# Nanobody substitutions along a helix of a trafficking protein particle complex subunit

The nanobody covered a helix on its target, a trafficking protein particle complex subunit, and reached the strands and loops on either side. This surface mixed aromatic and aliphatic side chains with histidines and a few acidic residues. All structures were modelled, so every effect on binding should be read as a prediction rather than a measurement.

Target sequence: MAVCVSVIGKENSPLYVWVGSGREELHLHYLAHTGLDVIQEKITSVTKTPGDTRDLYLGLLYATEEYKVFGYTTNTRIKFVIITDAANTTLRDNEIRMMFRRLHSLYTNVVCNPFYIPGHQISSREFDKGVAALVAGN

Starting nanobody: EVQLVESGGGLVQPGGSLRLSCAASGFKVSYFFMSWVRQAPGKGLEWIGRITVIATTNYNPSLQSLVTISRDNSKNTLYLQMNSLRAEDTATYYCAREKPWSSDFDYWGQGTTVTVSS

This is the structural model for those sequences.
């Protein structure tokens, strides 16, 4: 089960963080923040040609006893982090990849809205509903 | 309630070593980014380093060769090992809990004083 979904801006600040009901919110924020650090290291150490057609999905970034943390980056340096329970057997790698593609689409719709100020926190009913559908498996 | 209590400070000779402890209560140290920060007399705060939720460490580059941060999750305690101490390392040493996504801290200990002197 996905327990955290986050969108992290170009300047590495959180634009949106969703945490599942009944979860330790602060702990999951730190896990997502650690995920950002791992994304930064992956991007810096392996990419030599900017604009390369590399896969945007980074896969599993790291795991703890309780959680698995997955990453994704856009060509515009926006980062996504999704965290699942470590014992979760219902969300496989292909399904996590599809969740990121859905999240990317939702984010794209936000930035196409002329009232949204890029780099600011995402405050959108449509985005909230999209994230809710995404974590529910729709 | 969240509390952080540093200990292990004292007088040490130049070239010596010292290990500071930070006992935490009210939260699990392994769930948070934890930092050591020091303040020399009459000076501002100087960040020493941090330990992340996955036990990776980041250090102030100017101190990297002199310090090691570790933790013992079963004792809920953070450690700072300092080696090759010099007079300029005389300071009050604090452990602090980082806020997520920032370089700010939401909880601090009272500090423990280290004096490096002959």
């Amino acid at each position: 089960m996905a327990v955290c979904v986050s969108v992290i801006g170009k300047e590495n600040s959180p634009l949106y963080v969703w945490v599942g009901s009944g979860r330790e919110e602060l702990h999951l924020h730190y896990l997502a923040h650690t995920g950002l650090d791992v994304i930064q290291e992956k991007i810096t150490s392996v990419t030599k040609t900017p604009g390369d057609t590399r896969d945007l999905y980074l896969g599993l970034l790291y795991a703890t006893e309780e959680y698995k943390v997955f990453g994704y980056t856009t060509n515009t340096r926006i980062k996504f982090v999704i965290i699942t329970d470590a014992a979760n057997t219902t969300l496989r790698d292909n399904e996590i990849r599809m969740m990121f593609r859905r999240l990317h689409s939702l984010y794209t719709n936000v930035v196409c809205n002329p009232f949204y100020i890029p780099g600011h926190q995402i405050s959108s009913r449509e985005f909230d509903k999209g994230v809710a559908a995404l974590v529910a498996g729709n | 309630e969240v509390q952080l209590v540093e200990s292990g400070g004292g007088l040490v000779q130049p070239g010596g070593s010292l290990r500071l402890s930070c006992a935490a209560s009210g939260f699990k140290v392994s769930y948070f980014f934890m930092s050591w920060v020091r303040q020399a007399p009459g000076k501002g705060l100087e960040w020493i380093g941090r330990i992340t939720v996955i036990a990776t460490t980041n250090y102030n580059p100017s101190l990297q060769s002199l310090v090691t941060i570790s933790r013992d999750n079963s004792k809920n305690t953070l450690y700072l090992q300092m080696n090759s101490l010099r007079a300029e390392d005389t300071a009050t040493y604090y452990c602090a809990r980082e806020k997520p996504w920032s370089s700010d801290f939401d909880y601090w200990g009272q500090g423990t004083t280290v004096t490096v002197s002959s």

Numbering runs sequentially along each chain, without an antibody scheme. Each step tested a substitution against the reference, the best design up to that point.

## CDR2 and CDR3 along the helix

Step 1, I54F in CDR2, made predicted binding much weaker. The isoleucine had rested against target T34 and Y62, where the helix meets a strand. The phenylalanine variant could not be placed reliably, so a ring too bulky for this spot was only a possible explanation.

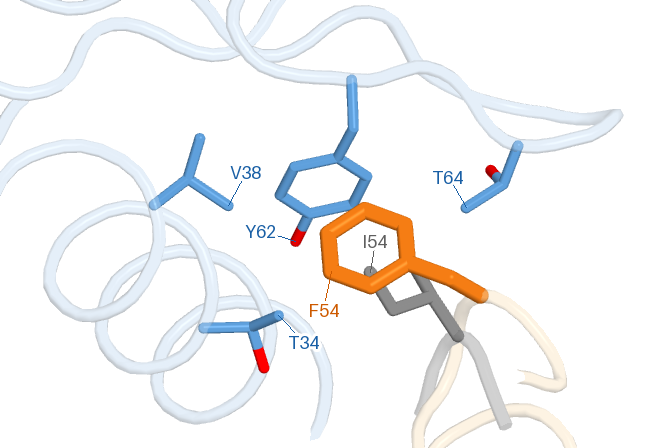
I54F beside target T34 and Y62, with the old side chain in gray, the new one in orange and target residues in blue. In every panel, a dashed line is a polar contact in that particular model; the text counts only contacts that most of the models share.

In step 2, P100F in CDR3 was predicted to destabilize the complex severely. Proline had nestled against target L26, H29 and Y30, whereas the variant had no dependable binding geometry. The large ring may have crowded the helix, and losing proline may have loosened the loop.

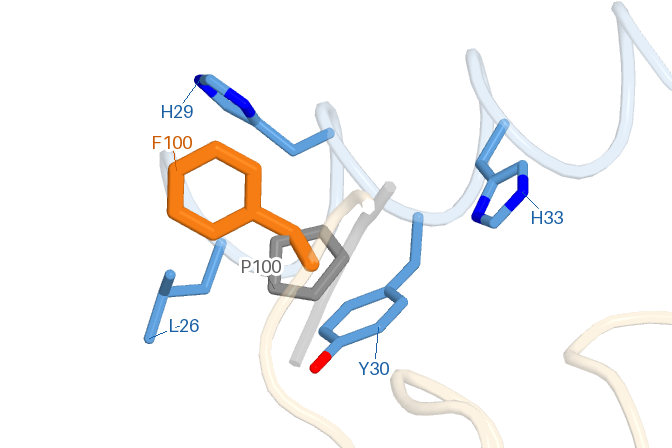
P100F near target L26, H29, Y30 and H33.

Step 3, P100T, gave weaker predicted binding. Threonine kept target H29 and Y30 and added a backbone hydrogen bond to Y30, but lost L26. Binder R50 also formed a salt bridge with target D37. These polar gains apparently could not replace the fit and rigidity of proline.

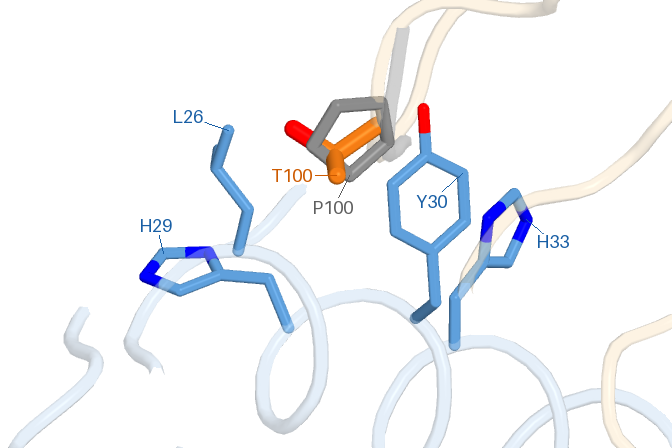
P100T with target L26, H29, Y30 and H33.

## CDR1 and CDR2 around target Y30 and T34

In step 4, F33L in CDR1 was predicted to stabilize the complex. Phenylalanine had touched target Y30, H33 and T34; leucine kept only Y30, while binder W101 gained contact with target H29. The smaller hydrophobic side chain may have let the neighbouring loops settle more comfortably. F33L was carried forward in the new reference.

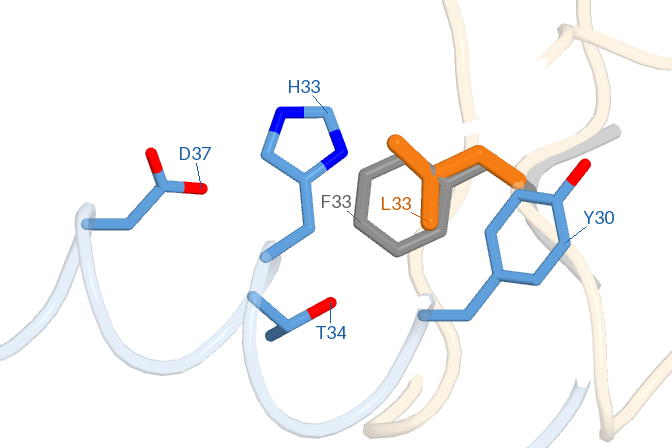
F33L facing target Y30, H33 and T34.

Predicted binding was weaker in step 5, with T52I in CDR2. Both threonine and isoleucine only grazed target T34 and D37. The salt bridge from binder R50 to target D37 appeared, but binder W101 lost its packing against target H29. Replacing the hydroxyl with hydrocarbon probably suited this partly acidic spot poorly.

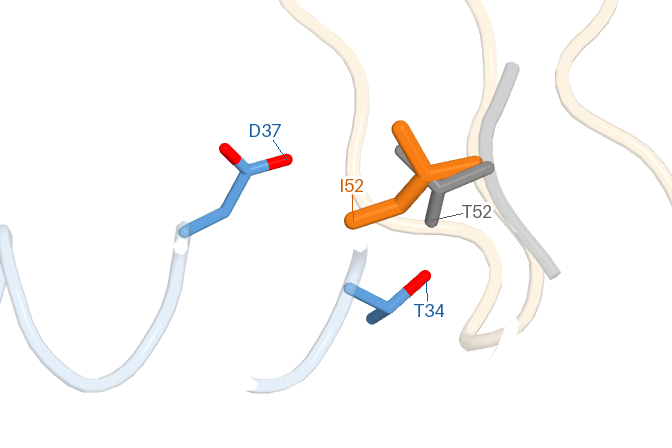
T52I beside target T34 and D37.

Step 6, T52L, weakened predicted binding sharply. Leucine likewise hardly reached target T34 and D37. Binder R50 again gained its salt bridge, while packing was lost between binder V53 and target T34 and between binder W101 and target H29. A larger nonpolar group here seemed to disturb other contacts without making useful ones itself.

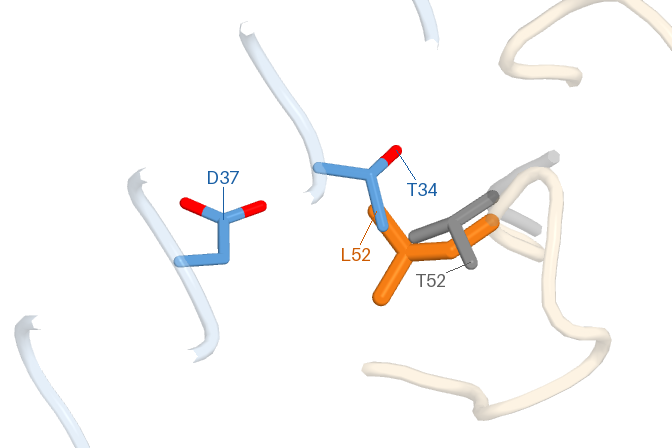
T52L beside target T34 and D37.

With F32A in CDR1, step 7 produced stronger predicted binding. Phenylalanine had lain against target L26 and Y30, and alanine retained only Y30. Binder R50 gained the salt bridge to target D37, and binder W101 lost packing on target H29. Both shifts had also accompanied T52I, so relief from excess bulk was a likelier cause, though the contacts did not establish it. The reference now carried F32A and F33L.

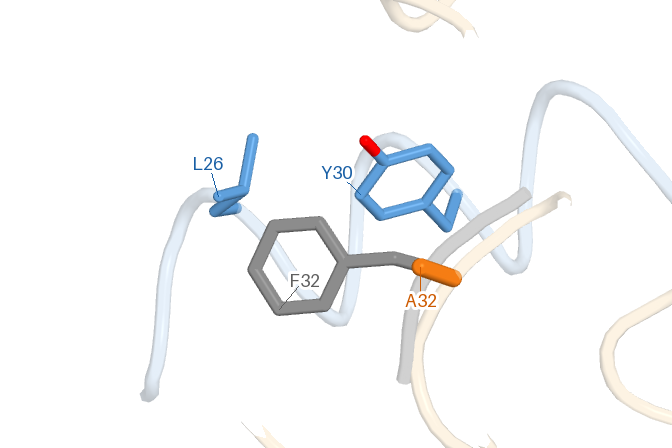
F32A next to target L26 and Y30.

## CDR3 around target H29 and H33

Step 8, W101Y, was predicted to destabilize the complex. Tryptophan had occupied a pocket lined by target I8, P14, A32, H33 and L36, with a hydrogen bond to H29 and a backbone hydrogen bond to H33. Tyrosine preserved all of this and added packing on H29, and binder V53 gained contact with target Y30. The contacts therefore did not explain the result; a hydroxyl may have been costly in this largely nonpolar pocket.

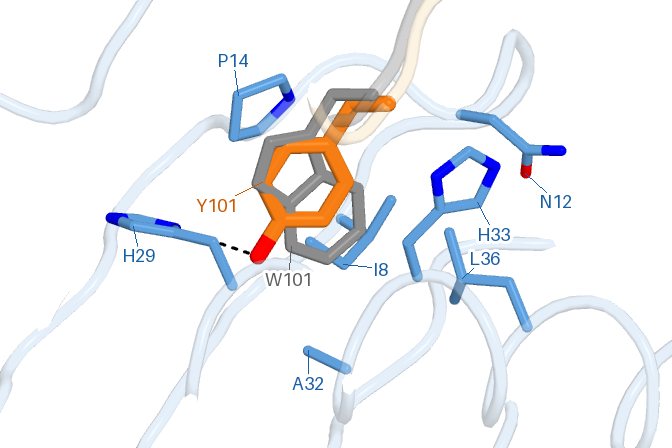
W101Y among target I8, P14, H29, A32, H33 and L36.

P100E, in step 9, left predicted binding far weaker. Glutamate touched the same target residues as proline: L26, H29 and Y30. The penalty plausibly came from placing a charge against leucine and aromatic rings while freeing the backbone. Aromatic, polar and acidic replacements had all fallen short of proline.

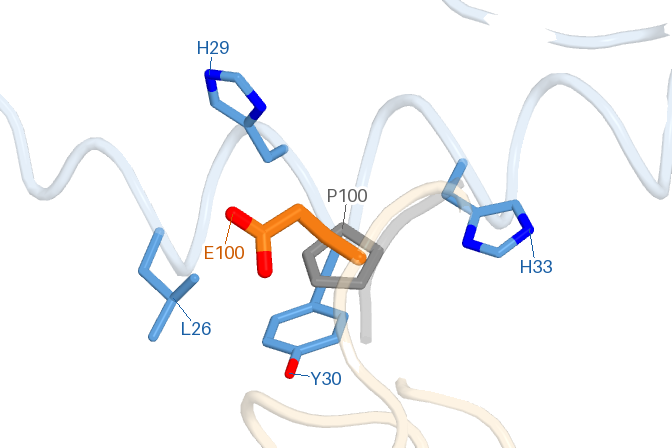
P100E against target L26, H29 and Y30.

## CDR1 and CDR2 on the helix face

In step 10, A32D made predicted binding weaker. Aspartate kept alanine's contact with target Y30. Binder V53 shifted from target T34 to Y30, binder Y31 gained a backbone hydrogen bond to target H27, and binder W101 gained packing on target H29. The cost of stripping water from a carboxylate beside an aromatic ring may have outweighed these additions.

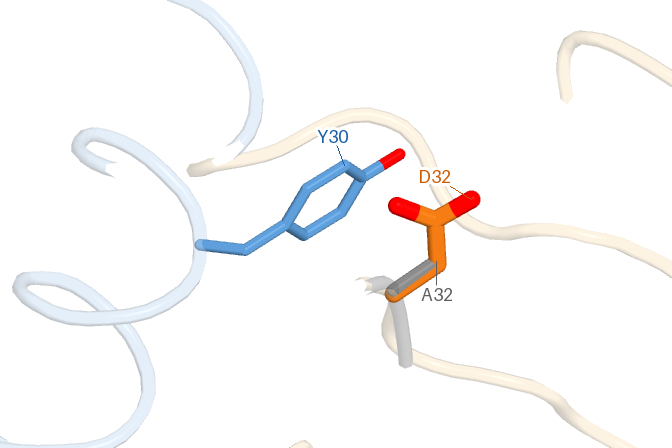
A32D next to target Y30.

A large predicted destabilization followed V53Y in step 11. Valine in the reference touched target T34, whereas tyrosine spread across target H27, L31, T34, Y62 and T64. Touching more residues did not mean fitting better, and the ring may have strained CDR2 by wedging between the helix and the adjoining strand.

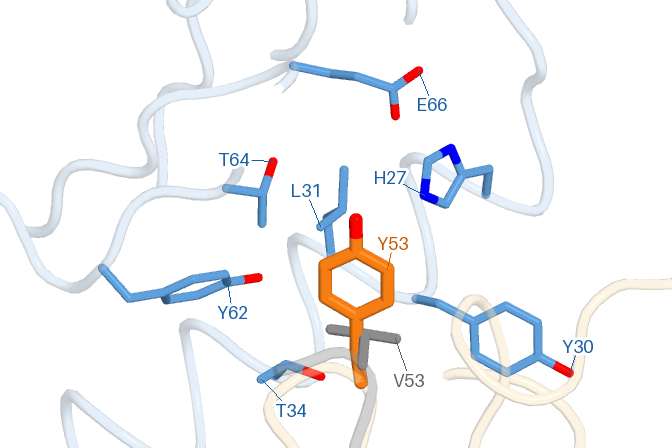
V53Y among target H27, L31, T34, Y62 and T64.

## The pocket between target P14 and the helix

Step 12, W101F, left predicted binding essentially unchanged. Phenylalanine retained the pocket contacts and the backbone hydrogen bond to target H33, and it leaned on target H29 instead of hydrogen bonding to it. This suggested that a hydrophobic ring mattered more than the side-chain hydrogen bond. The reference kept tryptophan.

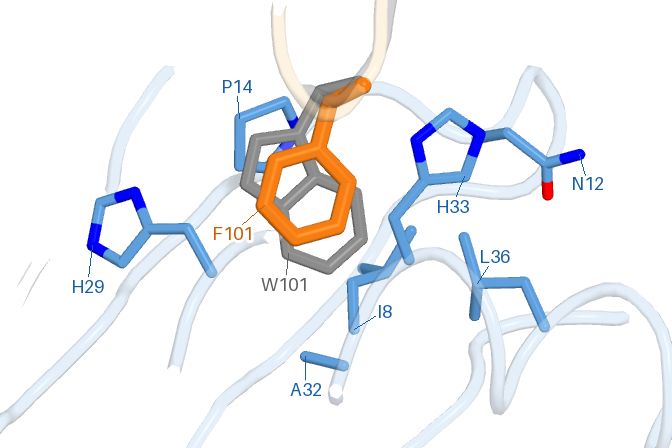
W101F surrounded by target I8, P14, H29, A32, H33 and L36.

In step 13, W101H was predicted to destabilize the complex greatly. No trustworthy arrangement emerged to compare with tryptophan's pocket contacts. Histidine is smaller and more polar, so the result fitted the idea drawn from tyrosine and phenylalanine, that this pocket preferred a substantial nonpolar ring.

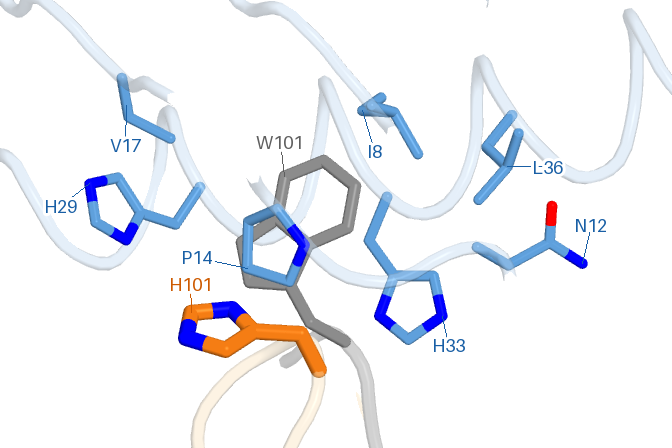
W101H with target I8, P14, H29, H33 and L36.

## CDR2 beside target T34

T52N strengthened predicted binding in step 14. Threonine had only brushed target T34, while asparagine packed against it. Asparagine is close to leucine in shape, so the contrast with T52L and T52I suggested that extra reach helped here when the side chain stayed polar. T52N joined the reference.

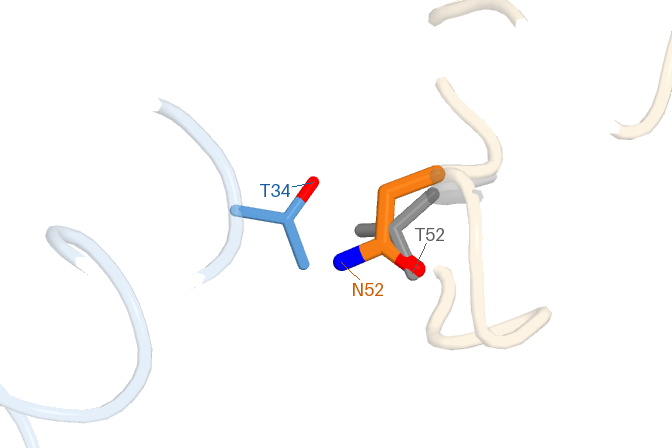
T52N beside target T34.

## CDR1 near target H27

Step 15, Y31N, had little effect on predicted binding. Tyrosine had lain against target H27 and hydrogen bonded to target E66. Asparagine gave up E66 but both touched and hydrogen bonded to H27, apparently an even exchange. Tyrosine stayed in the reference.

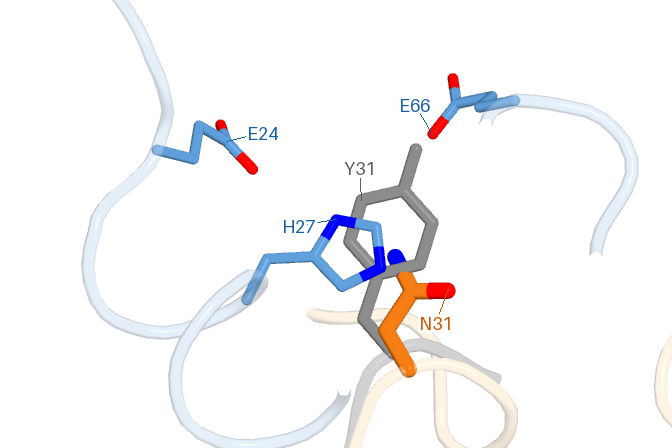
Y31N near target E24, H27 and E66.

With Y31H in step 16, the predicted stability of the complex was about the same. Histidine also kept contact with target H27 and hydrogen bonded to it in place of target E66. The position seemed tolerant of different hydrogen-bonding side chains, and the reference was retained.

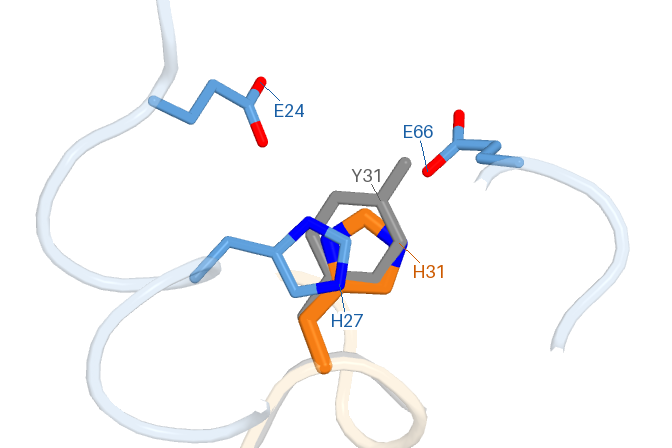
Y31H near target E24, H27 and E66.

## The whole interface

The best design of the series combined F32A, F33L and T52N, and its predicted binding was much stronger than that of the starting nanobody. Its interface was modelled with confidence.

Final nanobody: EVQLVESGGGLVQPGGSLRLSCAASGFKVSYALMSWVRQAPGKGLEWIGRINVIATTNYNPSLQSLVTISRDNSKNTLYLQMNSLRAEDTATYYCAREKPWSSDFDYWGQGTTVTVSS

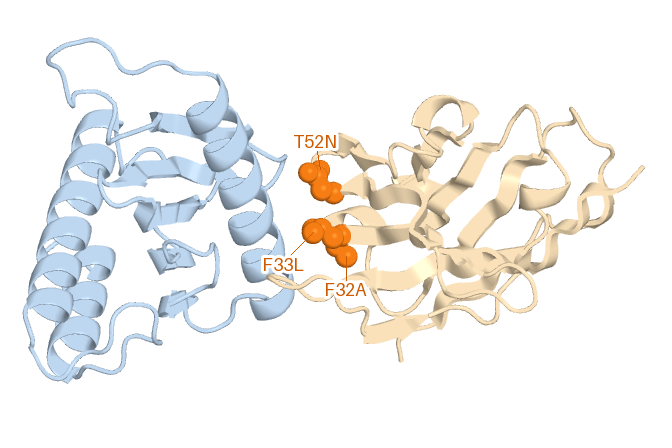
The final complex, with the target in pale blue, the binder in pale orange and the side chains that differ from the start as orange spheres.

Against this target, the predictions favored a CDR3 built on proline at position 100, lying against target L26, H29 and Y30, and tryptophan or phenylalanine at 101, filling the pocket of target I8, P14, A32, H33 and L36. Target Y30 was a hub: binder A32, L33, V53 and R97 also packed around it, and binder E98 made a backbone hydrogen bond to it.

In CDR1, the predictions favored alanine at 32 and leucine at 33 over phenylalanine, while position 31 accepted tyrosine, asparagine or histidine. In CDR2, they favored polar asparagine at 52, valine at 53, and isoleucine at 54 against target T34 and Y62. Binder R50 paired with target D37 in the final design, although that bridge also appeared in variants with weaker predicted binding.

The predictions argued against the aromatic rings tried at binder positions 53 and 54, larger aliphatic groups at 52, aspartate at 32, the more polar rings at 101, and every tested replacement of P100. Overall they favored a hydrophobic ring in the pocket and modestly sized side chains along the helix, even where a larger residue touched more of the target.